# Minibinder mutations at the interface with a DUF371 protein

The target was the DUF371 domain-containing protein of a Candidatus Woesearchaeota archaeon.

Target sequence: MRFSFNCYGHENVLSRHRNTIEFTKDKELSKDGDCIIGVNADFDSRKLIAFVDNVERIKIVMKVEDLTEEFFAQINKDFNDSHEIVFRITEFKSFRTLGIKATKAAKDIDKELVEKMKNPDAKMNVIFEAVE

Starting binder sequence: LTERQLFQLREPFRNYENAMEDRSEAIKRFQDAMRTGALALNPDSYVRRFIRRMRAAEEGMQKQIARMAEVLAQ

A model of the two together, with the target as the first chain:
């Protein structure tokens, strides 16, 4: 099972947060949002919730041009949010948290990929693949 | 509240929740150090780290509460 969407860069992308990495449908991003790697995300919230109901672990693949990054996470079955996708390396969770025990946080993302995401025109394809 | 104000609250609430995660992790790491005996071996290091992380998380939470209050005052 697979779910995918696109998101875009923003000049204020820092991707420095040590516990969390996020994608947001919001168009605006300040430098306080140091967990955000992509804005203007185009995921369908109903399809995302349906996908989450059917899986326990996922591989997250992030593609920008020729760069690829990946990590793994355990699904939070209580996930129910319409604006943001949140992964945490910790076990901390809320309805905003899609995955916990993530193998990477914002600070661990390939620095070349992060630099490309500082360009508002950069497009990132994000793919969730079920892992048993 | 207006639709604009509701939108403006999203970022500070996001940052508040992430600071809560930082606080929760600091507590968990200190408790784990007590449980495993690591604290007894290096008490000064673990206590200083705990205090530093707790102070940073609490400052972060207060900053975001202030931002939400500013949105309300518009």
């Amino acid at each position: 099972m697979r779910f995918s969407f696109n998101c875009y860069g923003h000049e204020n992308v820092l991707s420095r947060h040590r516990n969390t990495i996020e994608f947001t449908k919001d168009k605006e991003l300040s430098k306080d949002g140091d967990c955000i790697i992509g804005v203007n995300a185009d995921f369908d919230s109903r399809k995302l919730i349906a996908f989450v109901d059917n899986v326990e672990r996922i591989k997250i693949v992030m593609k920008v041009e020729d760069l690829t990054e990946e990590f793994f996470a355990q699904i939070n079955k209580d996930f129910n949010d319409s604006h943001e996708i949140v992964f945490r390396i910790t076990e901390f969770k809320s309805f905003r948290t899609l995955g916990i025990k993530a193998t990477k946080a914002a600070k661990d993302i390939d620095k070349e990929l992060v630099e490309k995401m500082k360009n508002p025109d950069a497009k990132m394809n994000v793919i969730f693949e079920a892992v048993e | 509240l207006t639709e604009r104000q509701l939108f403006q609250l999203r970022e500070p609430f996001r940052n508040y929740e992430n600071a809560m995660e930082d606080r929760s992790e600091a507590i968990k790491r200190f408790q784990d150090a007590m449980r495993t005996g690591a604290l007894a071996l290096n008490p000064d290091s673990y206590v200083r780290r705990f205090i530093r992380r707790m102070r940073a998380a609490e400052e972060g939470m207060q900053k975001q509460i202030a931002r939400m209050a500013e949105v309300l005052a518009q």

All structures and binding effects described here were computed by prediction, and none was measured in a laboratory.

## Helix 1 along the target's loops

The first mutant, S24→T in binder helix 1, was predicted to perform like the starting design, which remained the current lead. Serine had only grazed target F92. Threonine, with its extra methyl group, rested against the ring without evident benefit.

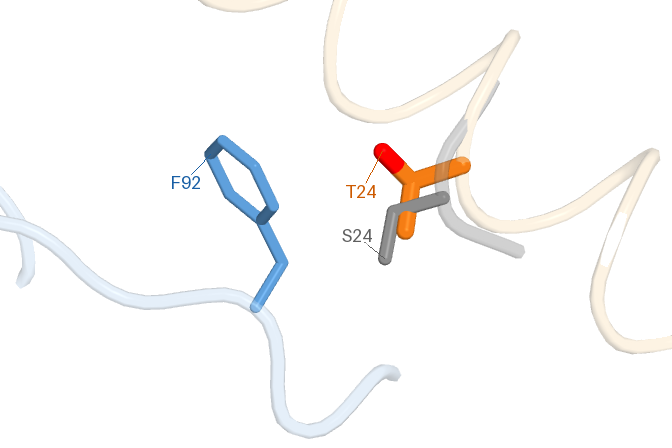
S24→T beside target F92, with the old side chain gray, the new one orange and target residues blue. Dashes in these pictures mark polar contacts in a single prediction; the text follows the consensus of the predictions, so the two can differ.

Given R10→Y, also in helix 1, the binder was expected to match the current lead. Arginine had formed a salt bridge with target D26 and lain against H83, whereas tyrosine made no stable contact. The binder adopted a different pose, so this was not a simple test of the salt bridge. R10 was retained.

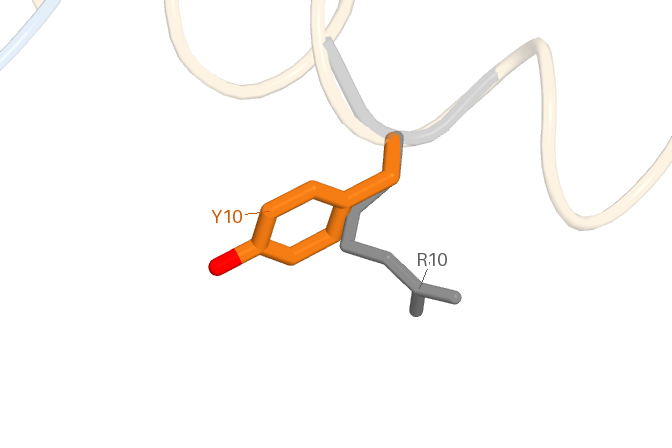
R10→Y, with the old binder laid onto the new pose and no target residue close enough to draw.

With F7→L near the start of helix 1, the binder plausibly bound about as well, and the mutation was not kept. Leucine lost the ring's packing against target D26 and E28, while binder E11 and R53 gained packing against target S30 and R18, respectively.

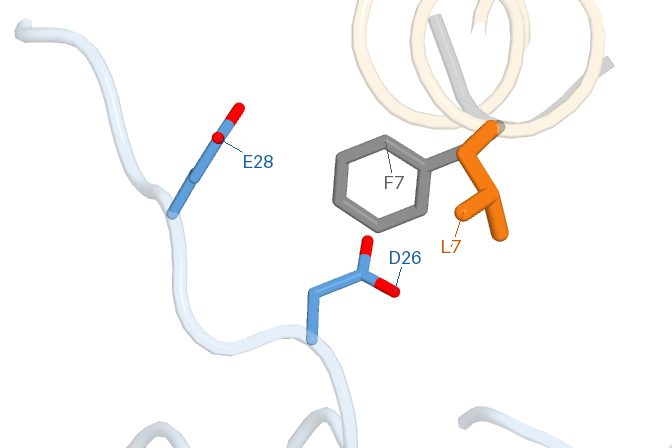
F7→L with target D26 and E28.

## The helix 1 face and the target's strands and loops

The predicted consequence of N18→H was greatly strengthened binding, and this mutant became the current lead. Asparagine, midway along helix 1, had hydrogen-bonded to target strand residues E22 and R88. Histidine kept the E22 bond, exchanged R88 for bonds to target H17 and T20, and packed against H17 and C35. Binder D22 also gained a salt bridge to target R18, although binder K63 lost its bridge to D32. A compact ring that both hydrogen-bonds and packs probably suited this polar site.

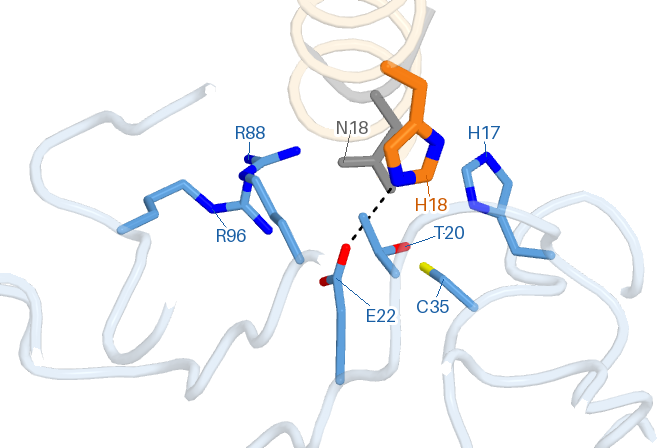
N18→H with target H17, T20, E22, C35, R88 and R96.

One turn further along, E21→Y was predicted to underperform the current lead by a wide margin. Glutamate had sat against target N19, R88, T90 and F92, forming a salt bridge with R88 and a hydrogen bond with T90. The bulky, uncharged tyrosine could not supply that bridge, and no reliable pose emerged.

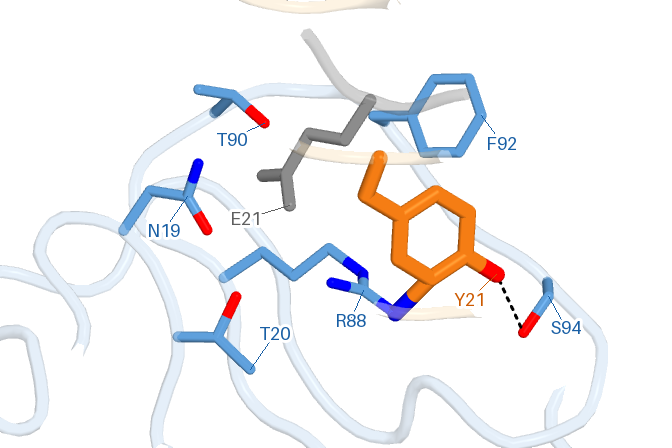
E21→Y with target N19, T20, R88, T90, F92 and S94.

Given E25→N, later in helix 1, binding was expected to equal that of the current lead, which was retained. Both side chains rested on target T90, suggesting that this contact needed no charge.

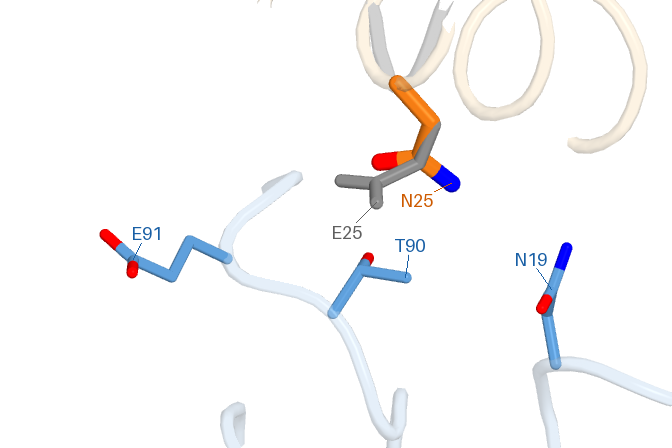
E25→N with target N19, T90 and E91.

With E21→I, the modelled binder was far weaker and could not be placed with confidence. The branched hydrocarbon could reproduce neither glutamate's pairing with target R88 nor its hydrogen bond to T90.

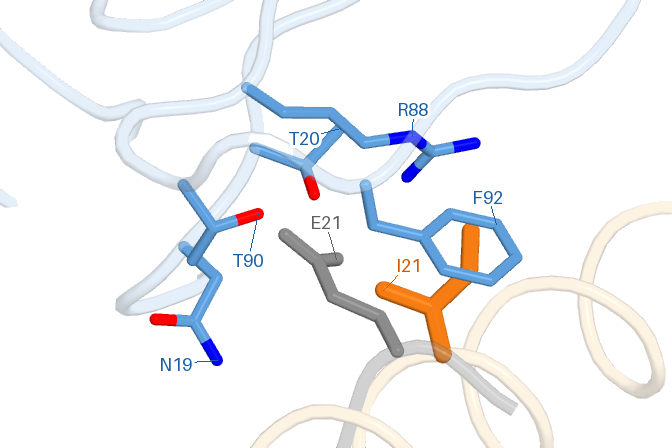
E21→I with target N19, T20, R88, T90 and F92.

The computed effect of E21→L was weakened binding. Leucine packed against target R88, F92 and K93, which may have softened the loss relative to tyrosine and isoleucine. Packing apparently could not replace the salt bridge and hydrogen bond, and E21 stayed.

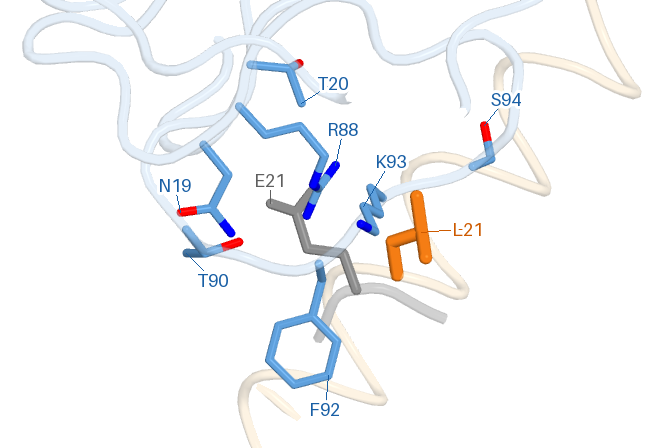
E21→L with target N19, T20, R88, T90, F92, K93 and S94.

The E17→D mutant was predicted to perform far below the current lead. From the middle of helix 1, glutamate had bridged target R88 and R96 and hydrogen-bonded to S94. Aspartate, equally charged but one methylene shorter, held only R96. Reach therefore appeared to matter as well as charge.

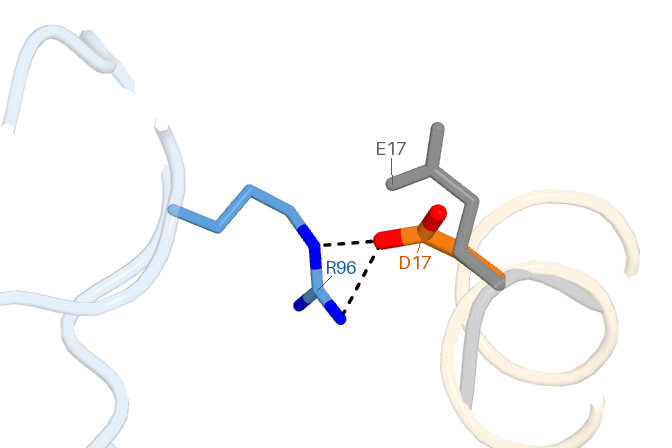
E17→D with target R96, the old binder laid onto the new pose.

Given F7→V, the binder was expected to equal the current lead, which was unchanged. Like leucine, valine gave up the packing against target D26 and E28, suggesting that this contact contributed little.

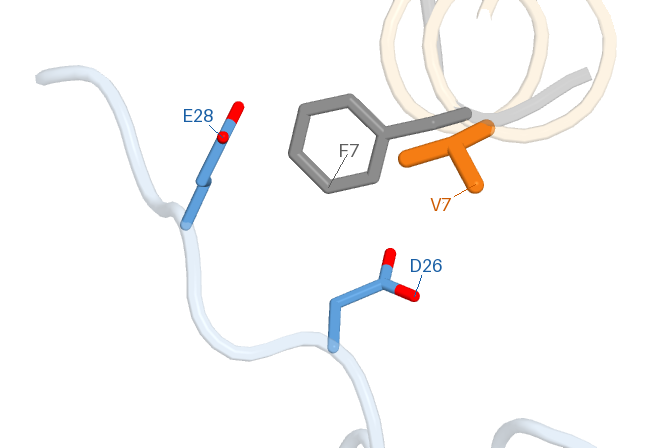
F7→V with target D26 and E28.

## Positions on both helices

With N15→L in helix 1 and R49→E in helix 2, the modelled binder bound better, and both mutations entered the current lead. Position 15 only brushed target D32 before and after, and position 49 had no stable target contact in either form. Binder R4 gained packing against target E28. Leucine favors helices more than asparagine does, but the contacts offered no clear explanation, and neither mutation could be credited alone.

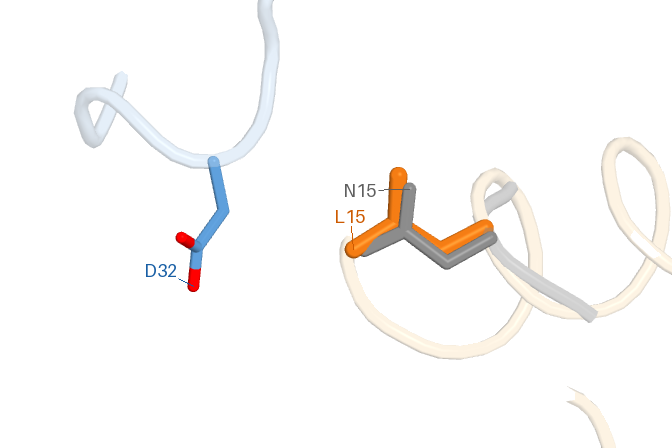
N15→L with target D32.

The predicted consequence of E21→A was much weaker binding. Alanine kept only the packing against target F92, and binder H18 lost its hydrogen bond to target T20. Large and small replacements had now fared poorly, pointing to the carboxylate's bonds with target R88 and T90 as the important feature.

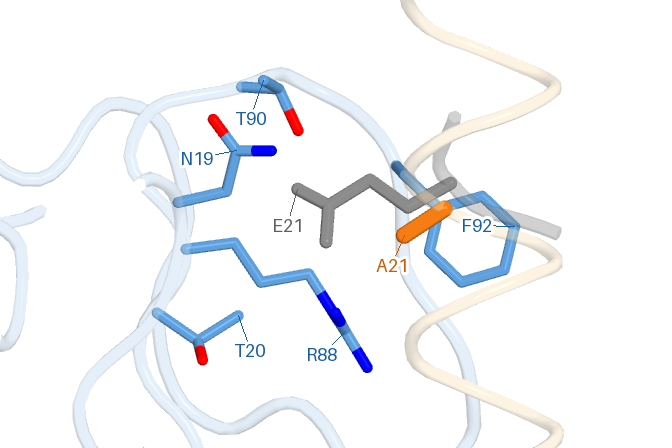
E21→A with target N19, T20, R88, T90 and F92.

The R10→A mutant was predicted to fall far below the current lead and gave no dependable pose. In that lead, arginine formed a salt bridge with target D26 and both packed against and hydrogen-bonded to H83. Tyrosine had been tolerated, but in an earlier design and another pose. Arginine may thus have anchored this particular pose without being the only workable residue.

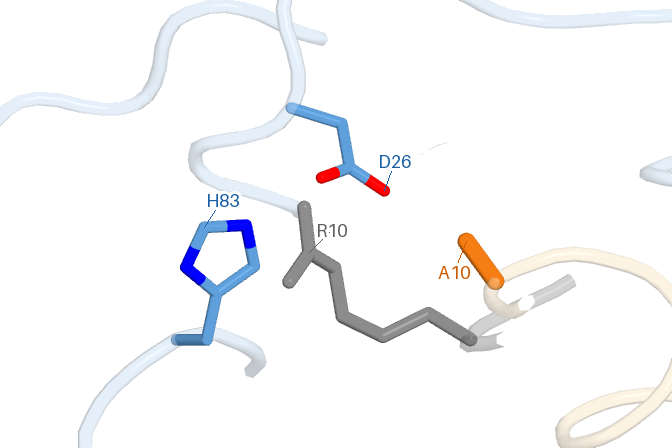
R10→A with target D26 and H83, the variant laid onto the earlier design's pose.

## Helix 2

Given D44→A, binding was expected to stay about the same, and the mutation was not adopted. Neither side chain engaged the target, so removing the charge cost no interface contact.

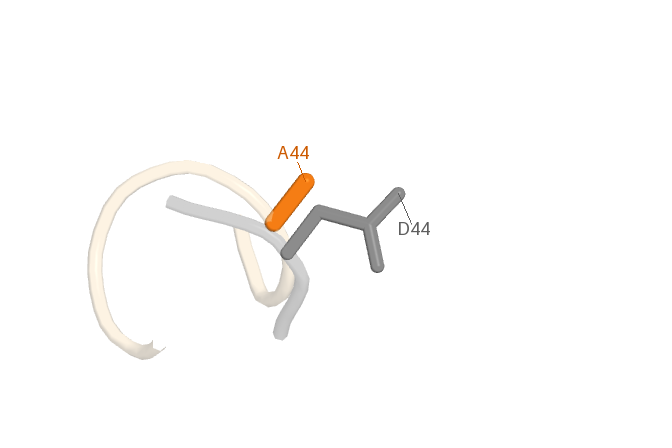
D44→A, with no target residue close enough to draw.

With Y46→A and M54→I together, the modelled binder was much weaker. Neither position held a stable target contact before or after, yet the pose shifted. Binder R4 lost its salt bridge to target E28, and binder R14 gained a hydrogen bond to the E28 backbone. Removing an aromatic ring and introducing a branched side chain may have disturbed the binder's own packing, but their effects could not be separated.

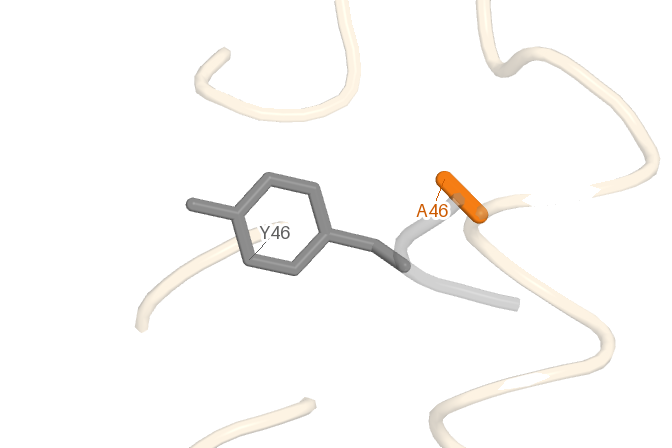
Y46→A, with the old binder laid onto the new pose and no target residue close enough to draw.

The computed result of E59→R was preserved binding, and the current lead stood. The charge reversal fell at a position with no lasting target contact, although binder R4 stopped packing against target E28.

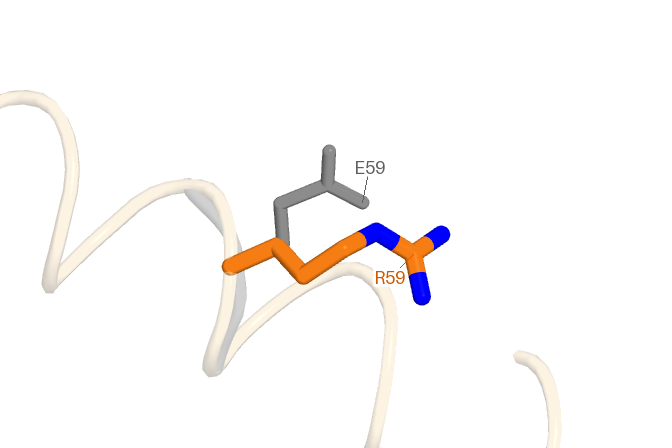
E59→R, with no target residue close enough to draw.

## The middle of helix 1

The P12→A mutant was predicted to outperform the current lead and replaced it. Neither residue made a stable target contact, and some contacts elsewhere lapsed, including the hydrogen bond from binder E11 to the target S30 backbone. The contacts did not explain the gain. Proline lacks the backbone NH needed for helical hydrogen bonding, so alanine may have steadied the helix that carried most of the interface.

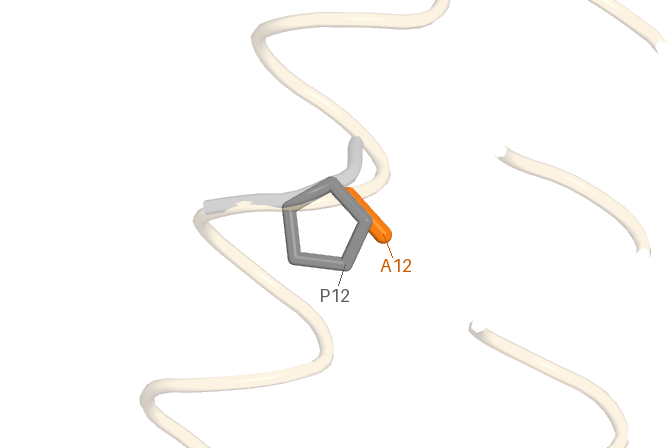
P12→A, with no target residue close enough to draw.

Given H18→R, the binder was expected to fall well short of the current lead. Arginine still engaged target H17 and added a salt bridge to D34, but lost histidine's bonds to T20 and E22 and its packing against C35. Binder R14 also lost its bridge to target D26. The long side chain probably fitted the site poorly, and H18 was kept.

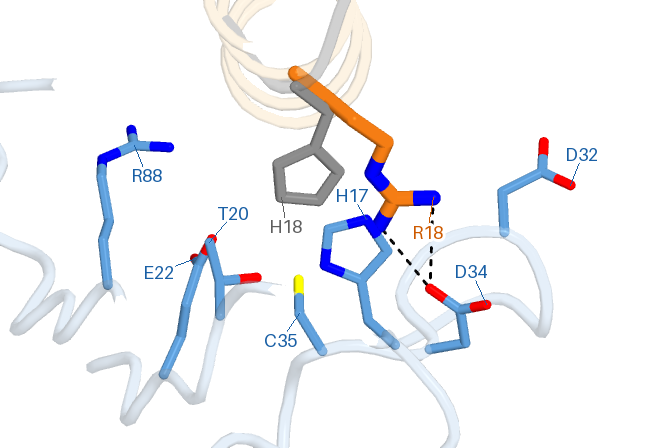
H18→R with target H17, T20, E22, D32, D34, C35 and R88.

## The complete interface

The best design carried P12→A, N15→L, N18→H and R49→E. It was predicted to bind far better than the starting design, with a confidently modelled interface.

Final binder sequence: LTERQLFQLREAFRLYEHAMEDRSEAIKRFQDAMRTGALALNPDSYVREFIRRMRAAEEGMQKQIARMAEVLAQ

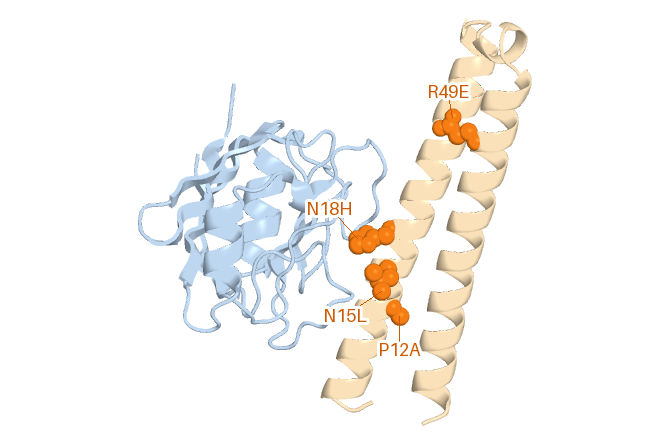
The whole final complex, with the target pale blue, the binder pale orange and side chains that differ from the start as orange spheres.

## What the target wants from a binder

The predictions favored a largely polar face on helix 1, built around binder positions 17, 18 and 21. Position 17 needed glutamate's length to reach target R88, R96 and S94. Position 18 did best with histidine, which hydrogen-bonded to target T20 and E22 while packing against H17 and C35. Position 21 needed its glutamate for target R88 and T90. Binder R10 appeared to hold this pose through target D26 and H83. Binder R14 formed salt bridges with target E22, D26 and E84, but was never varied.

The predictions also favored alanine over proline at binder position 12, and L15 with E49 as a pair. Binder positions 7, 24, 25, 44 and 59 tolerated the substitutions tried. The changes to avoid were shortening E17, placing arginine at 18, putting hydrophobic or aromatic residues at 21, trimming R10 to alanine, and combining Y46→A with M54→I.